The target is the two-component response regulator ORR9-like from Mesangiospermae, possibly a single domain of it.

Target sequence: MAMGRVSLEKKFHVLAIDDSTIDRKLIERLLKISSYQVTIMDSGVKALEFLGLLDDDNGSIESTFTSTTQNHQEKVDLIITDYSMPGITGFDLLKKIKESESLKNIPVVIMSSENVQSRINSCLESGAEEFLLKPVQQSDVNKLRPHLLRGMPESNSFGY

Starting minibinder: MDEIERELYREYDSQFANIVKTFEDDDDEDTAYIIKLYRRFLKKRLRRQLREHRRERRRRRRQ

All structures and binding outcomes here are computed predictions, not measurements.

## Trial 1

Q: Is the binder improved by Ile19→Leu and Tyr38→Trp? Ile19, in its first helix, touches the target's Leu26. Tyr38, in its second, lies against the target's Ile22, Leu26 and Pro135 and hydrogen-bonds to Asp23.

A: It appears not; predicted binding worsens. Leu19 keeps its contact, but Trp38 loses Ile22 and the hydrogen bond, perhaps for want of tyrosine's hydroxyl.

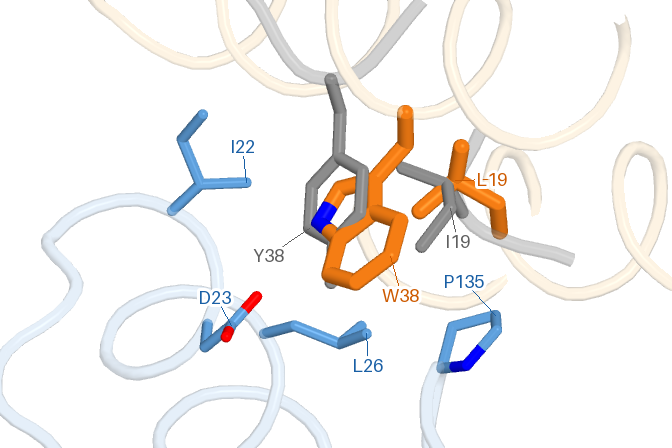
Tyr38→Trp and Ile19→Leu, with old side chains gray, new ones orange, and target Ile22, Asp23, Leu26 and Pro135 blue. Throughout, dashed lines are the polar contacts of just the one model drawn; the description keeps to bonds found in a majority of the models.

## Trial 2

Q: Would Phe23→Ala and Asp25→Asn leave binding unaffected? Both are in the first helix, where Phe23 rests on the target's Lys25, Leu26 and Arg29, and Asp25 grazes Arg29.

A: No, predicted binding drops sharply, and no reliable pose emerges. Alanine probably leaves uncovered the surface the ring shielded, though the lost charge may also matter.

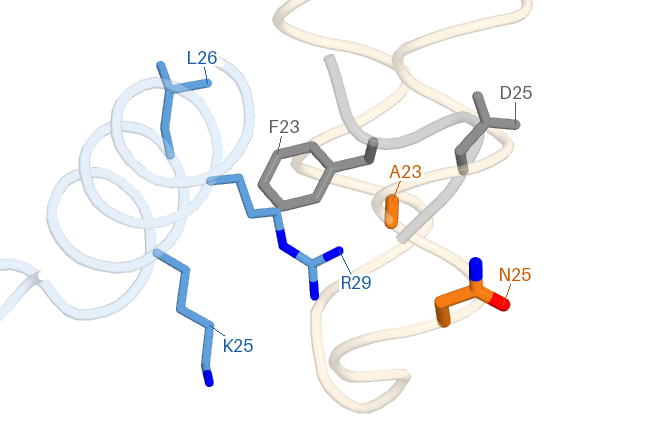
Phe23→Ala and Asp25→Asn beside target Lys25, Leu26 and Arg29.

## Trial 3

Q: Are Ile19→Met and Thr22→Leu worth making? Both original residues touch the target's Leu26; Thr22 also meets its Leu30 and Arg29, with a backbone hydrogen bond to the latter.

A: Probably not; binding is predicted to fall. Met19 keeps Leu26, while Leu22 trades it for the target's Ile33. The binder's Tyr38 loses its hydrogen bond, suggesting that the longer side chains unsettle the fit.

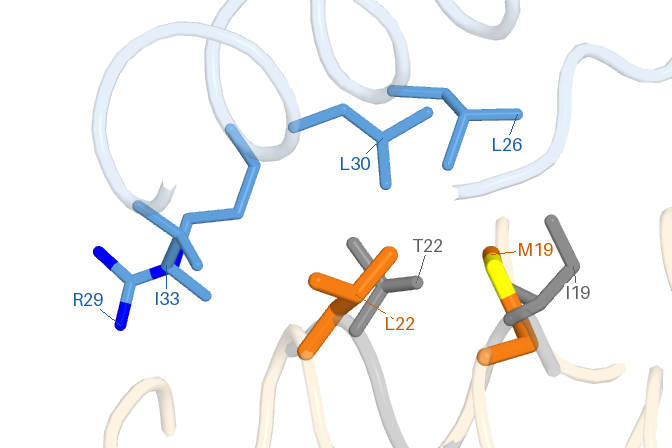
Thr22→Leu and Ile19→Met beside target Leu26, Arg29, Leu30 and Ile33.

## Trial 4

Q: Do Phe23→Trp and Asp25→Trp improve complementarity? Phe23 covers the target's Lys25, Leu26 and Arg29, while Asp25 only brushes Arg29.

A: No, predicted binding is about unchanged, and the starting design remains the incumbent. Both tryptophans keep their predecessors' contacts, although the binder shifts toward the target's Ile22. Another aromatic ring seems acceptable at position 23.

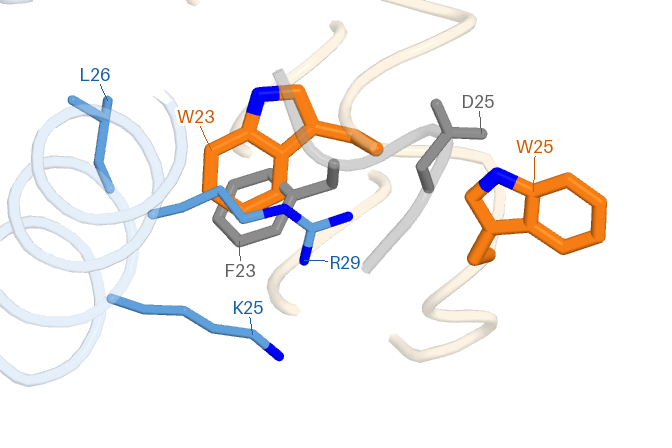
Phe23→Trp and Asp25→Trp beside target Lys25, Leu26 and Arg29.

## Trial 5

Q: Is binding impaired by Thr22→Tyr and Tyr38→Leu? Thr22 sits against the target's Leu26, Arg29 and Leu30, and Tyr38 bonds to its Asp23.

A: Yes, severely, in the prediction, with no dependable placement. Tyr22 may crowd the target's helix, and Leu38 offers neither ring nor hydroxyl; either could be responsible.

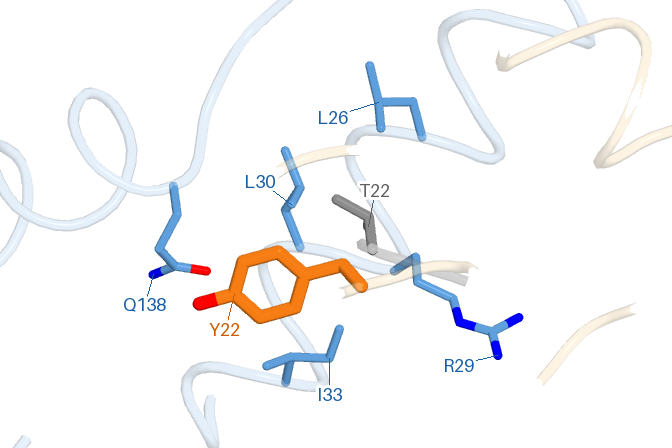
Thr22→Tyr near target Leu26, Arg29, Leu30 and Ile33.

## Trial 6

Q: Can Asn18→Leu and Phe23→Met be regarded as beneficial? Asn18, in the first helix, skims the target's Gln137; Phe23 spans its Lys25, Leu26 and Arg29.

A: No, they are predicted to be highly detrimental, leaving the pose uncertain. Flexible methionine may be a poor substitute for a flat ring, and leucine cannot hydrogen-bond through its side chain.

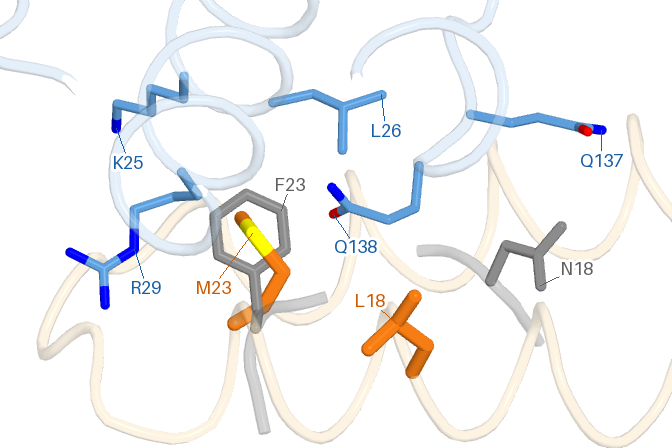
Phe23→Met and Asn18→Leu near target Lys25, Leu26, Arg29 and Gln137.

## Trial 7

Q: Is the binder improved by Ile19→Val and Asp27→Pro? Ile19 touches the target's Leu26; Asp27, in the binder's loop, has no lasting contact.

A: It appears so; predicted binding rises, and both mutations enter the incumbent. Val19 only grazes Leu26 and the target's Pro135, Pro27 makes no steady contact, and the binder's Tyr38 settles closer to target Asp23. Proline may stiffen the loop, but the contacts explain little.

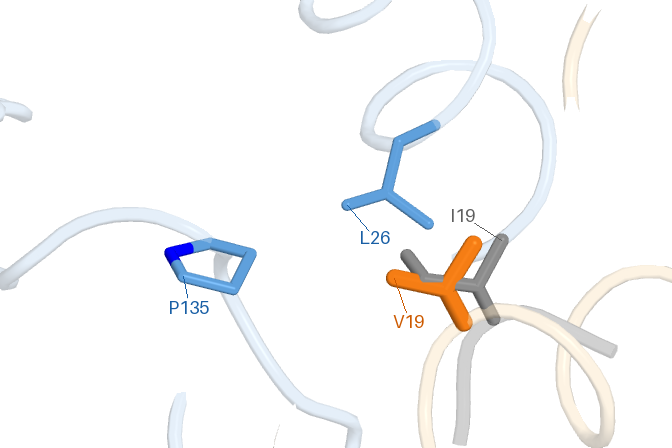
Ile19→Val beside target Leu26 and Pro135.

## Trial 8

Q: Would Asp26→Ser and Tyr38→Gln leave binding unaffected? Asp26, in the loop, leans on the target's Arg29; Tyr38 engages its Ile22, Asp23, Leu26 and Pro135.

A: No, predicted binding falls steeply, without a trustworthy pose. Glutamine can hydrogen-bond but probably cannot replace the ring's broad nonpolar surface.

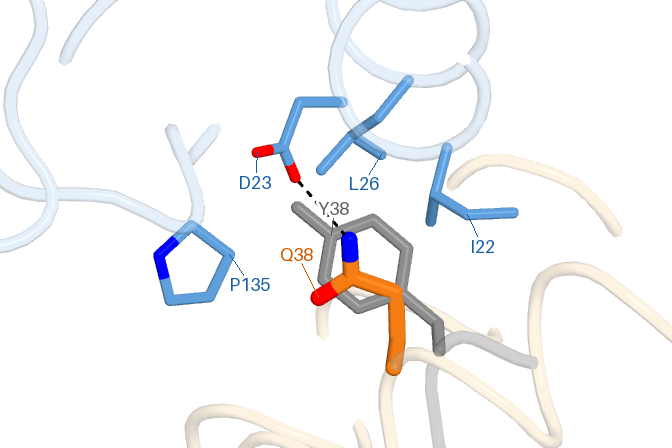
Tyr38→Gln among target Ile22, Asp23, Leu26 and Pro135.

## Trial 9

Q: Are Asp26→Ser and Leu37→Ile worth making? Asp26 contacts the target's Arg29, and Leu37, in the second helix, its Ile22.

A: Probably, yes. A gain is predicted, and both are kept. Ile37 retains Ile22, and Ser26 forms a backbone hydrogen bond to Arg29. The binder's Asp28 and Asp30 gain salt bridges to target Arg29 and Lys25 respectively, so the loop may sit better. This also points to Gln38 as the problem in trial 8.

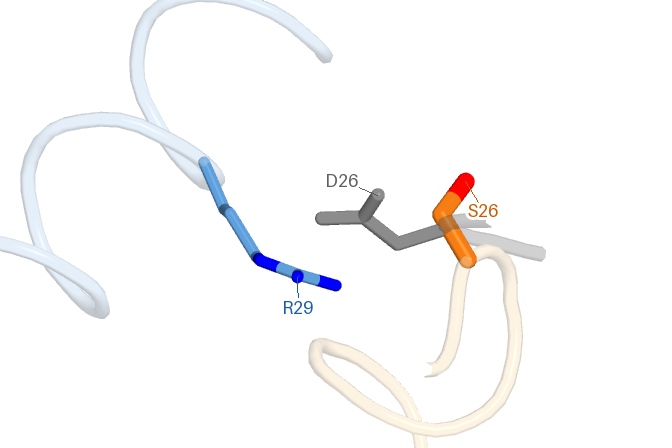
Asp26→Ser beside target Arg29.

## Trial 10

Q: Do Gln15→Ala and Ile34→Val improve complementarity? Gln15, in the first helix, brushes the target's Gln137; Ile34, in the second, presses against its Ile22 and Lys25.

A: No, modelled binding worsens. Ala15 meets the target's Pro135, but Val34 scarcely reaches its partners, and the binder's Arg45 loses target Leu133. Valine may be too short here.

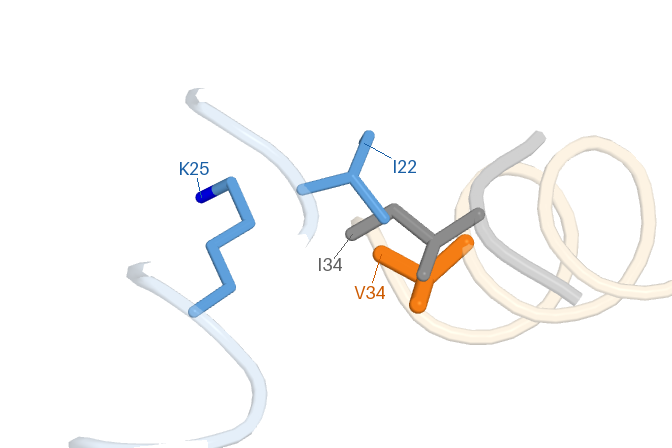
Ile34→Val beside target Ile22 and Lys25.

## Trial 11

Q: Is binding impaired by Phe23→Ile and Leu42→Phe? Phe23 covers the target's Lys25, Leu26 and Arg29; Leu42, in the second helix, touches its Pro135.

A: Yes, heavily, according to the prediction, and no convincing pose is found. Branched isoleucine may not cover what the ring did, or Phe42 may crowd Pro135.

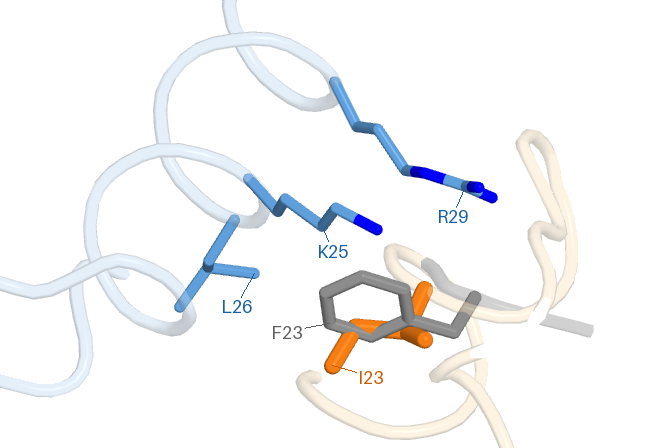
Phe23→Ile, laid onto the earlier design's pose, beside target Lys25, Leu26 and Arg29.

## Trial 12

Q: Can Ser26→Gln and Ile34→Gln be regarded as beneficial? Ser26 makes a backbone hydrogen bond with the target's Arg29, and Ile34 contacts its Ile22 and Lys25.

A: No, a large loss is predicted. Gln26 preserves the bond, but Gln34 loses Ile22, and the binder's Asn18, Tyr38 and Arg45 also shed contacts. A polar amide probably suits that hydrophobic spot poorly.

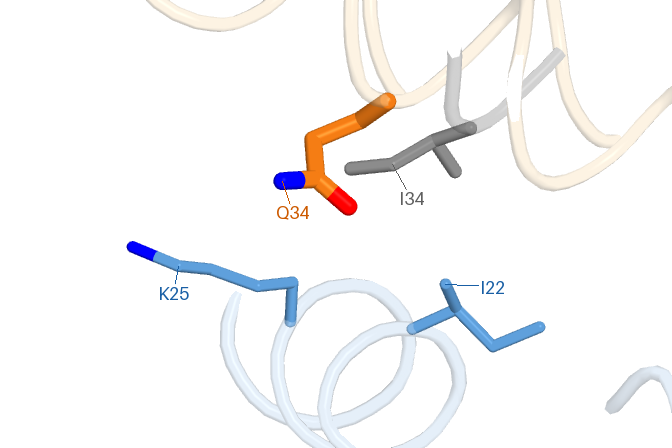
Ile34→Gln beside target Ile22 and Lys25.

## Trial 13

Q: Is the binder improved by Ile35→Val and Tyr38→Gln? Ile35, in the second helix, has no steady contact. Tyr38 touches the target's Ile22, Leu26 and Pro135, and hydrogen-bonds to Asp23 and the Ile22 backbone.

A: It appears not; predicted binding declines. Val35 stays off the interface. Gln38 keeps the Asp23 bond but loses Leu26, Pro135 and the backbone bond, suggesting that bonding to Asp23 is not enough.

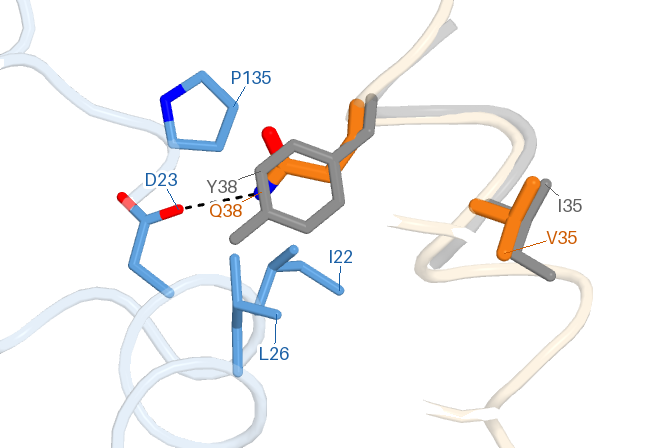
Tyr38→Gln and Ile35→Val, with target Ile22, Asp23, Leu26 and Pro135.

## Trial 14

Q: Would Ser26→Phe and Asp30→Gln leave binding unaffected? Within the loop, Ser26 bonds to the target's Arg29, and Asp30 forms a salt bridge with its Lys25.

A: No, binding is predicted to rise, and both join the incumbent. Phe26 keeps the backbone bond and lies against Arg29 and the target's Ile33, while the binder's Pro27 adds another backbone bond to Arg29. Gln30 only skims Lys25, so the added packing plausibly outweighs the lost salt bridge.

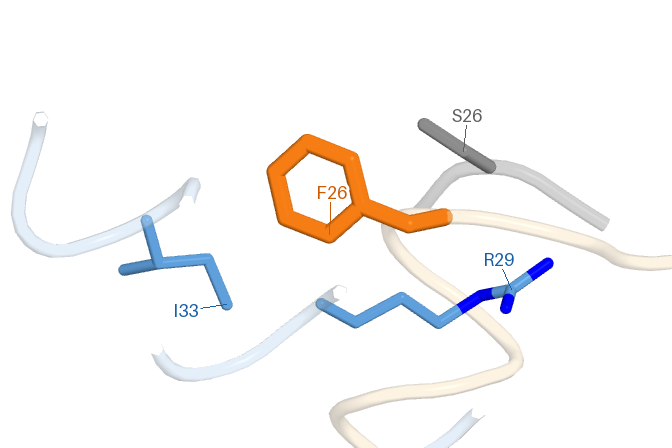
Ser26→Phe beside target Arg29 and Ile33.

## Trial 15

Q: Are Glu5→Asp and Tyr38→Gln worth making? Glu5, early in the first helix, is off the interface; Tyr38 links the target's Ile22, Asp23, Leu26 and Pro135.

A: Probably not; predicted binding plunges and the pose is unresolved. Losing the tyrosine is the likelier cause, since every design with Gln38 has fallen behind.

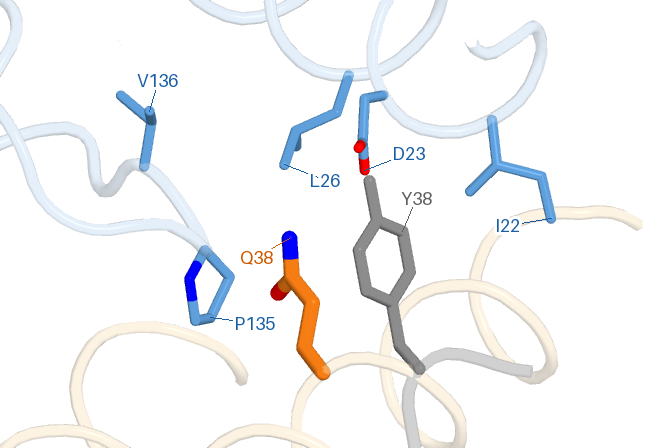
Tyr38→Gln among target Ile22, Asp23, Leu26 and Pro135.

## Trial 16

Q: Do Glu7→Ala and Phe26→Ser improve complementarity? Glu7, in the first helix, has no lasting contact; Phe26 lies against the target's Arg29 and Ile33.

A: No, computed binding worsens. Ser26 hydrogen-bonds to Arg29 but loses the ring's packing, and the binder's Pro27 loses its bond. With Ala7 also off the interface, this supports Phe26 as the useful mutation in trial 14.

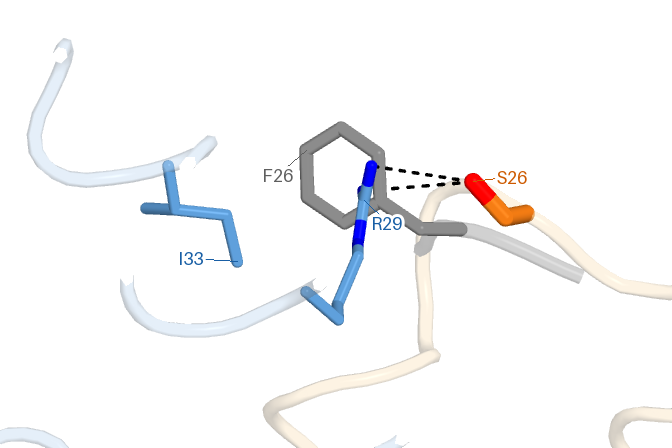
Phe26→Ser beside target Arg29 and Ile33.

## Trial 17

Q: Is binding impaired by Phe26→Leu and Ile34→Leu? Phe26 contacts the target's Arg29 and Ile33, and Ile34 its Ile22.

A: Yes, greatly, in the model, which yields no credible pose. Both replacements are hydrophobic, so shape probably matters at one or both positions.

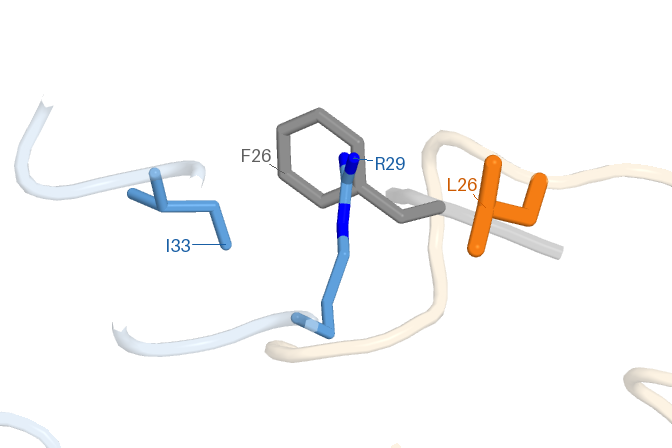
Phe26→Leu beside target Arg29 and Ile33.

## Trial 18

Q: Can Gln15→Tyr and Phe41→Met be regarded as beneficial? Gln15 grazes the target's Leu133 and Gln137; Phe41, in the second helix, rests on its Ser113 and Pro135.

A: No, they are predicted to be detrimental. Tyr15 settles against Pro135 and Gln137, but Met41 holds no steady contact, and the binder's Arg45 loses its bond to Ser113. The new ring apparently cannot compensate for the one removed.

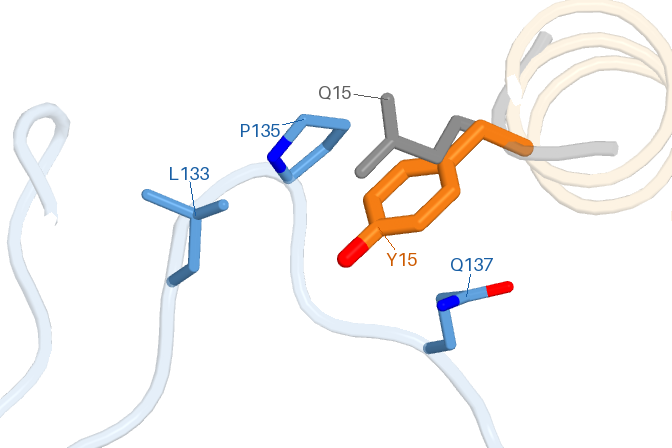
Gln15→Tyr beside target Leu133, Pro135 and Gln137.

## Trial 19

Q: Is the binder improved by Asn18→Gly and Phe23→Met? Asn18 now hydrogen-bonds to the target's Gln137; Phe23 covers its Lys25, Leu26 and Arg29.

A: It appears not; predicted binding is far worse, with no secure pose. Glycine removes the bonding side chain and may loosen the helix, while Met23 again lacks a ring.

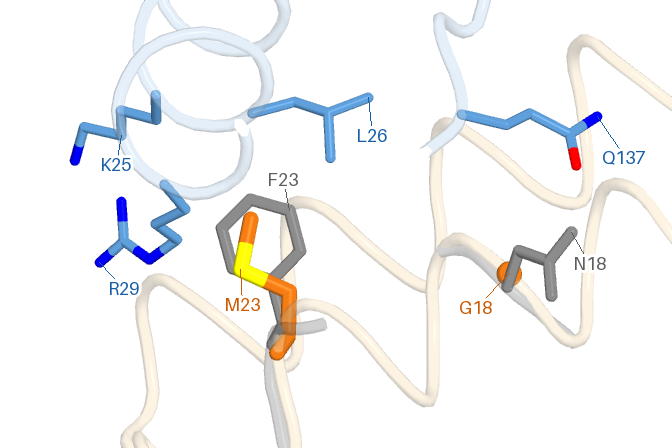
Phe23→Met and Asn18→Gly, laid onto the earlier design's pose, near target Lys25, Leu26, Arg29 and Gln137.

## What the target wants

The best design comes from trial 14 and carries Ile19→Val, Asp26→Phe, Asp27→Pro, Asp30→Gln and Leu37→Ile. It is predicted to bind far better than the start, with a confidently modelled interface.

Final sequence: MDEIERELYREYDSQFANVVKTFEDFPDEQTAYIIKIYRRFLKKRLRRQLREHRRERRRRRRQ

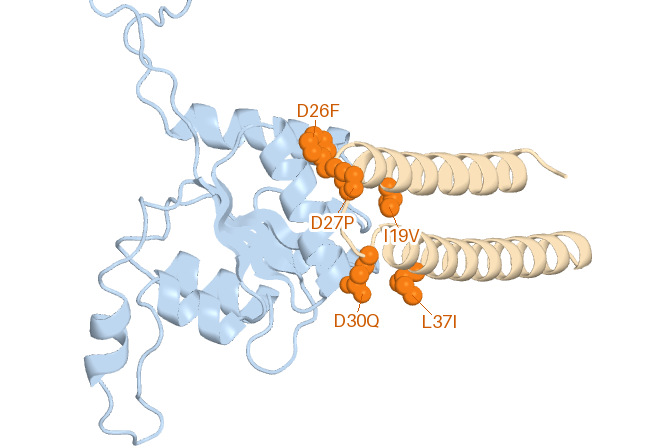
The final complex, with the target pale blue, the binder pale orange and side chains that differ from the start as orange spheres.

The predictions favor aromatic rings at the core of the binder's interface. Tyr38 combines packing against the target's Ile22, Leu26 and Pro135 with a hydrogen bond to its Asp23. Phe23 covers the target's Lys25, Leu26 and Arg29, Phe26 reaches Arg29 and Ile33, and Phe41 meets Ser113 and Pro135.

Around these, they favor compact Val19 and Thr22, isoleucines at 34 and 37 against target Ile22, and Leu42 against target Pro135. Polar residues line the edges: Asp28 pairs with target Lys25 and Arg29, Asn18 bonds to target Gln137, and Arg45 bonds to the target's backbone at Ser113 and Lys134.

Because mutations came in pairs, individual effects remain inferences. Still, the predictions argue against replacing Tyr38, removing the rings at 23, 26 or 41, enlarging Thr22, or exchanging Ile34 for a shorter, polar or differently branched side chain.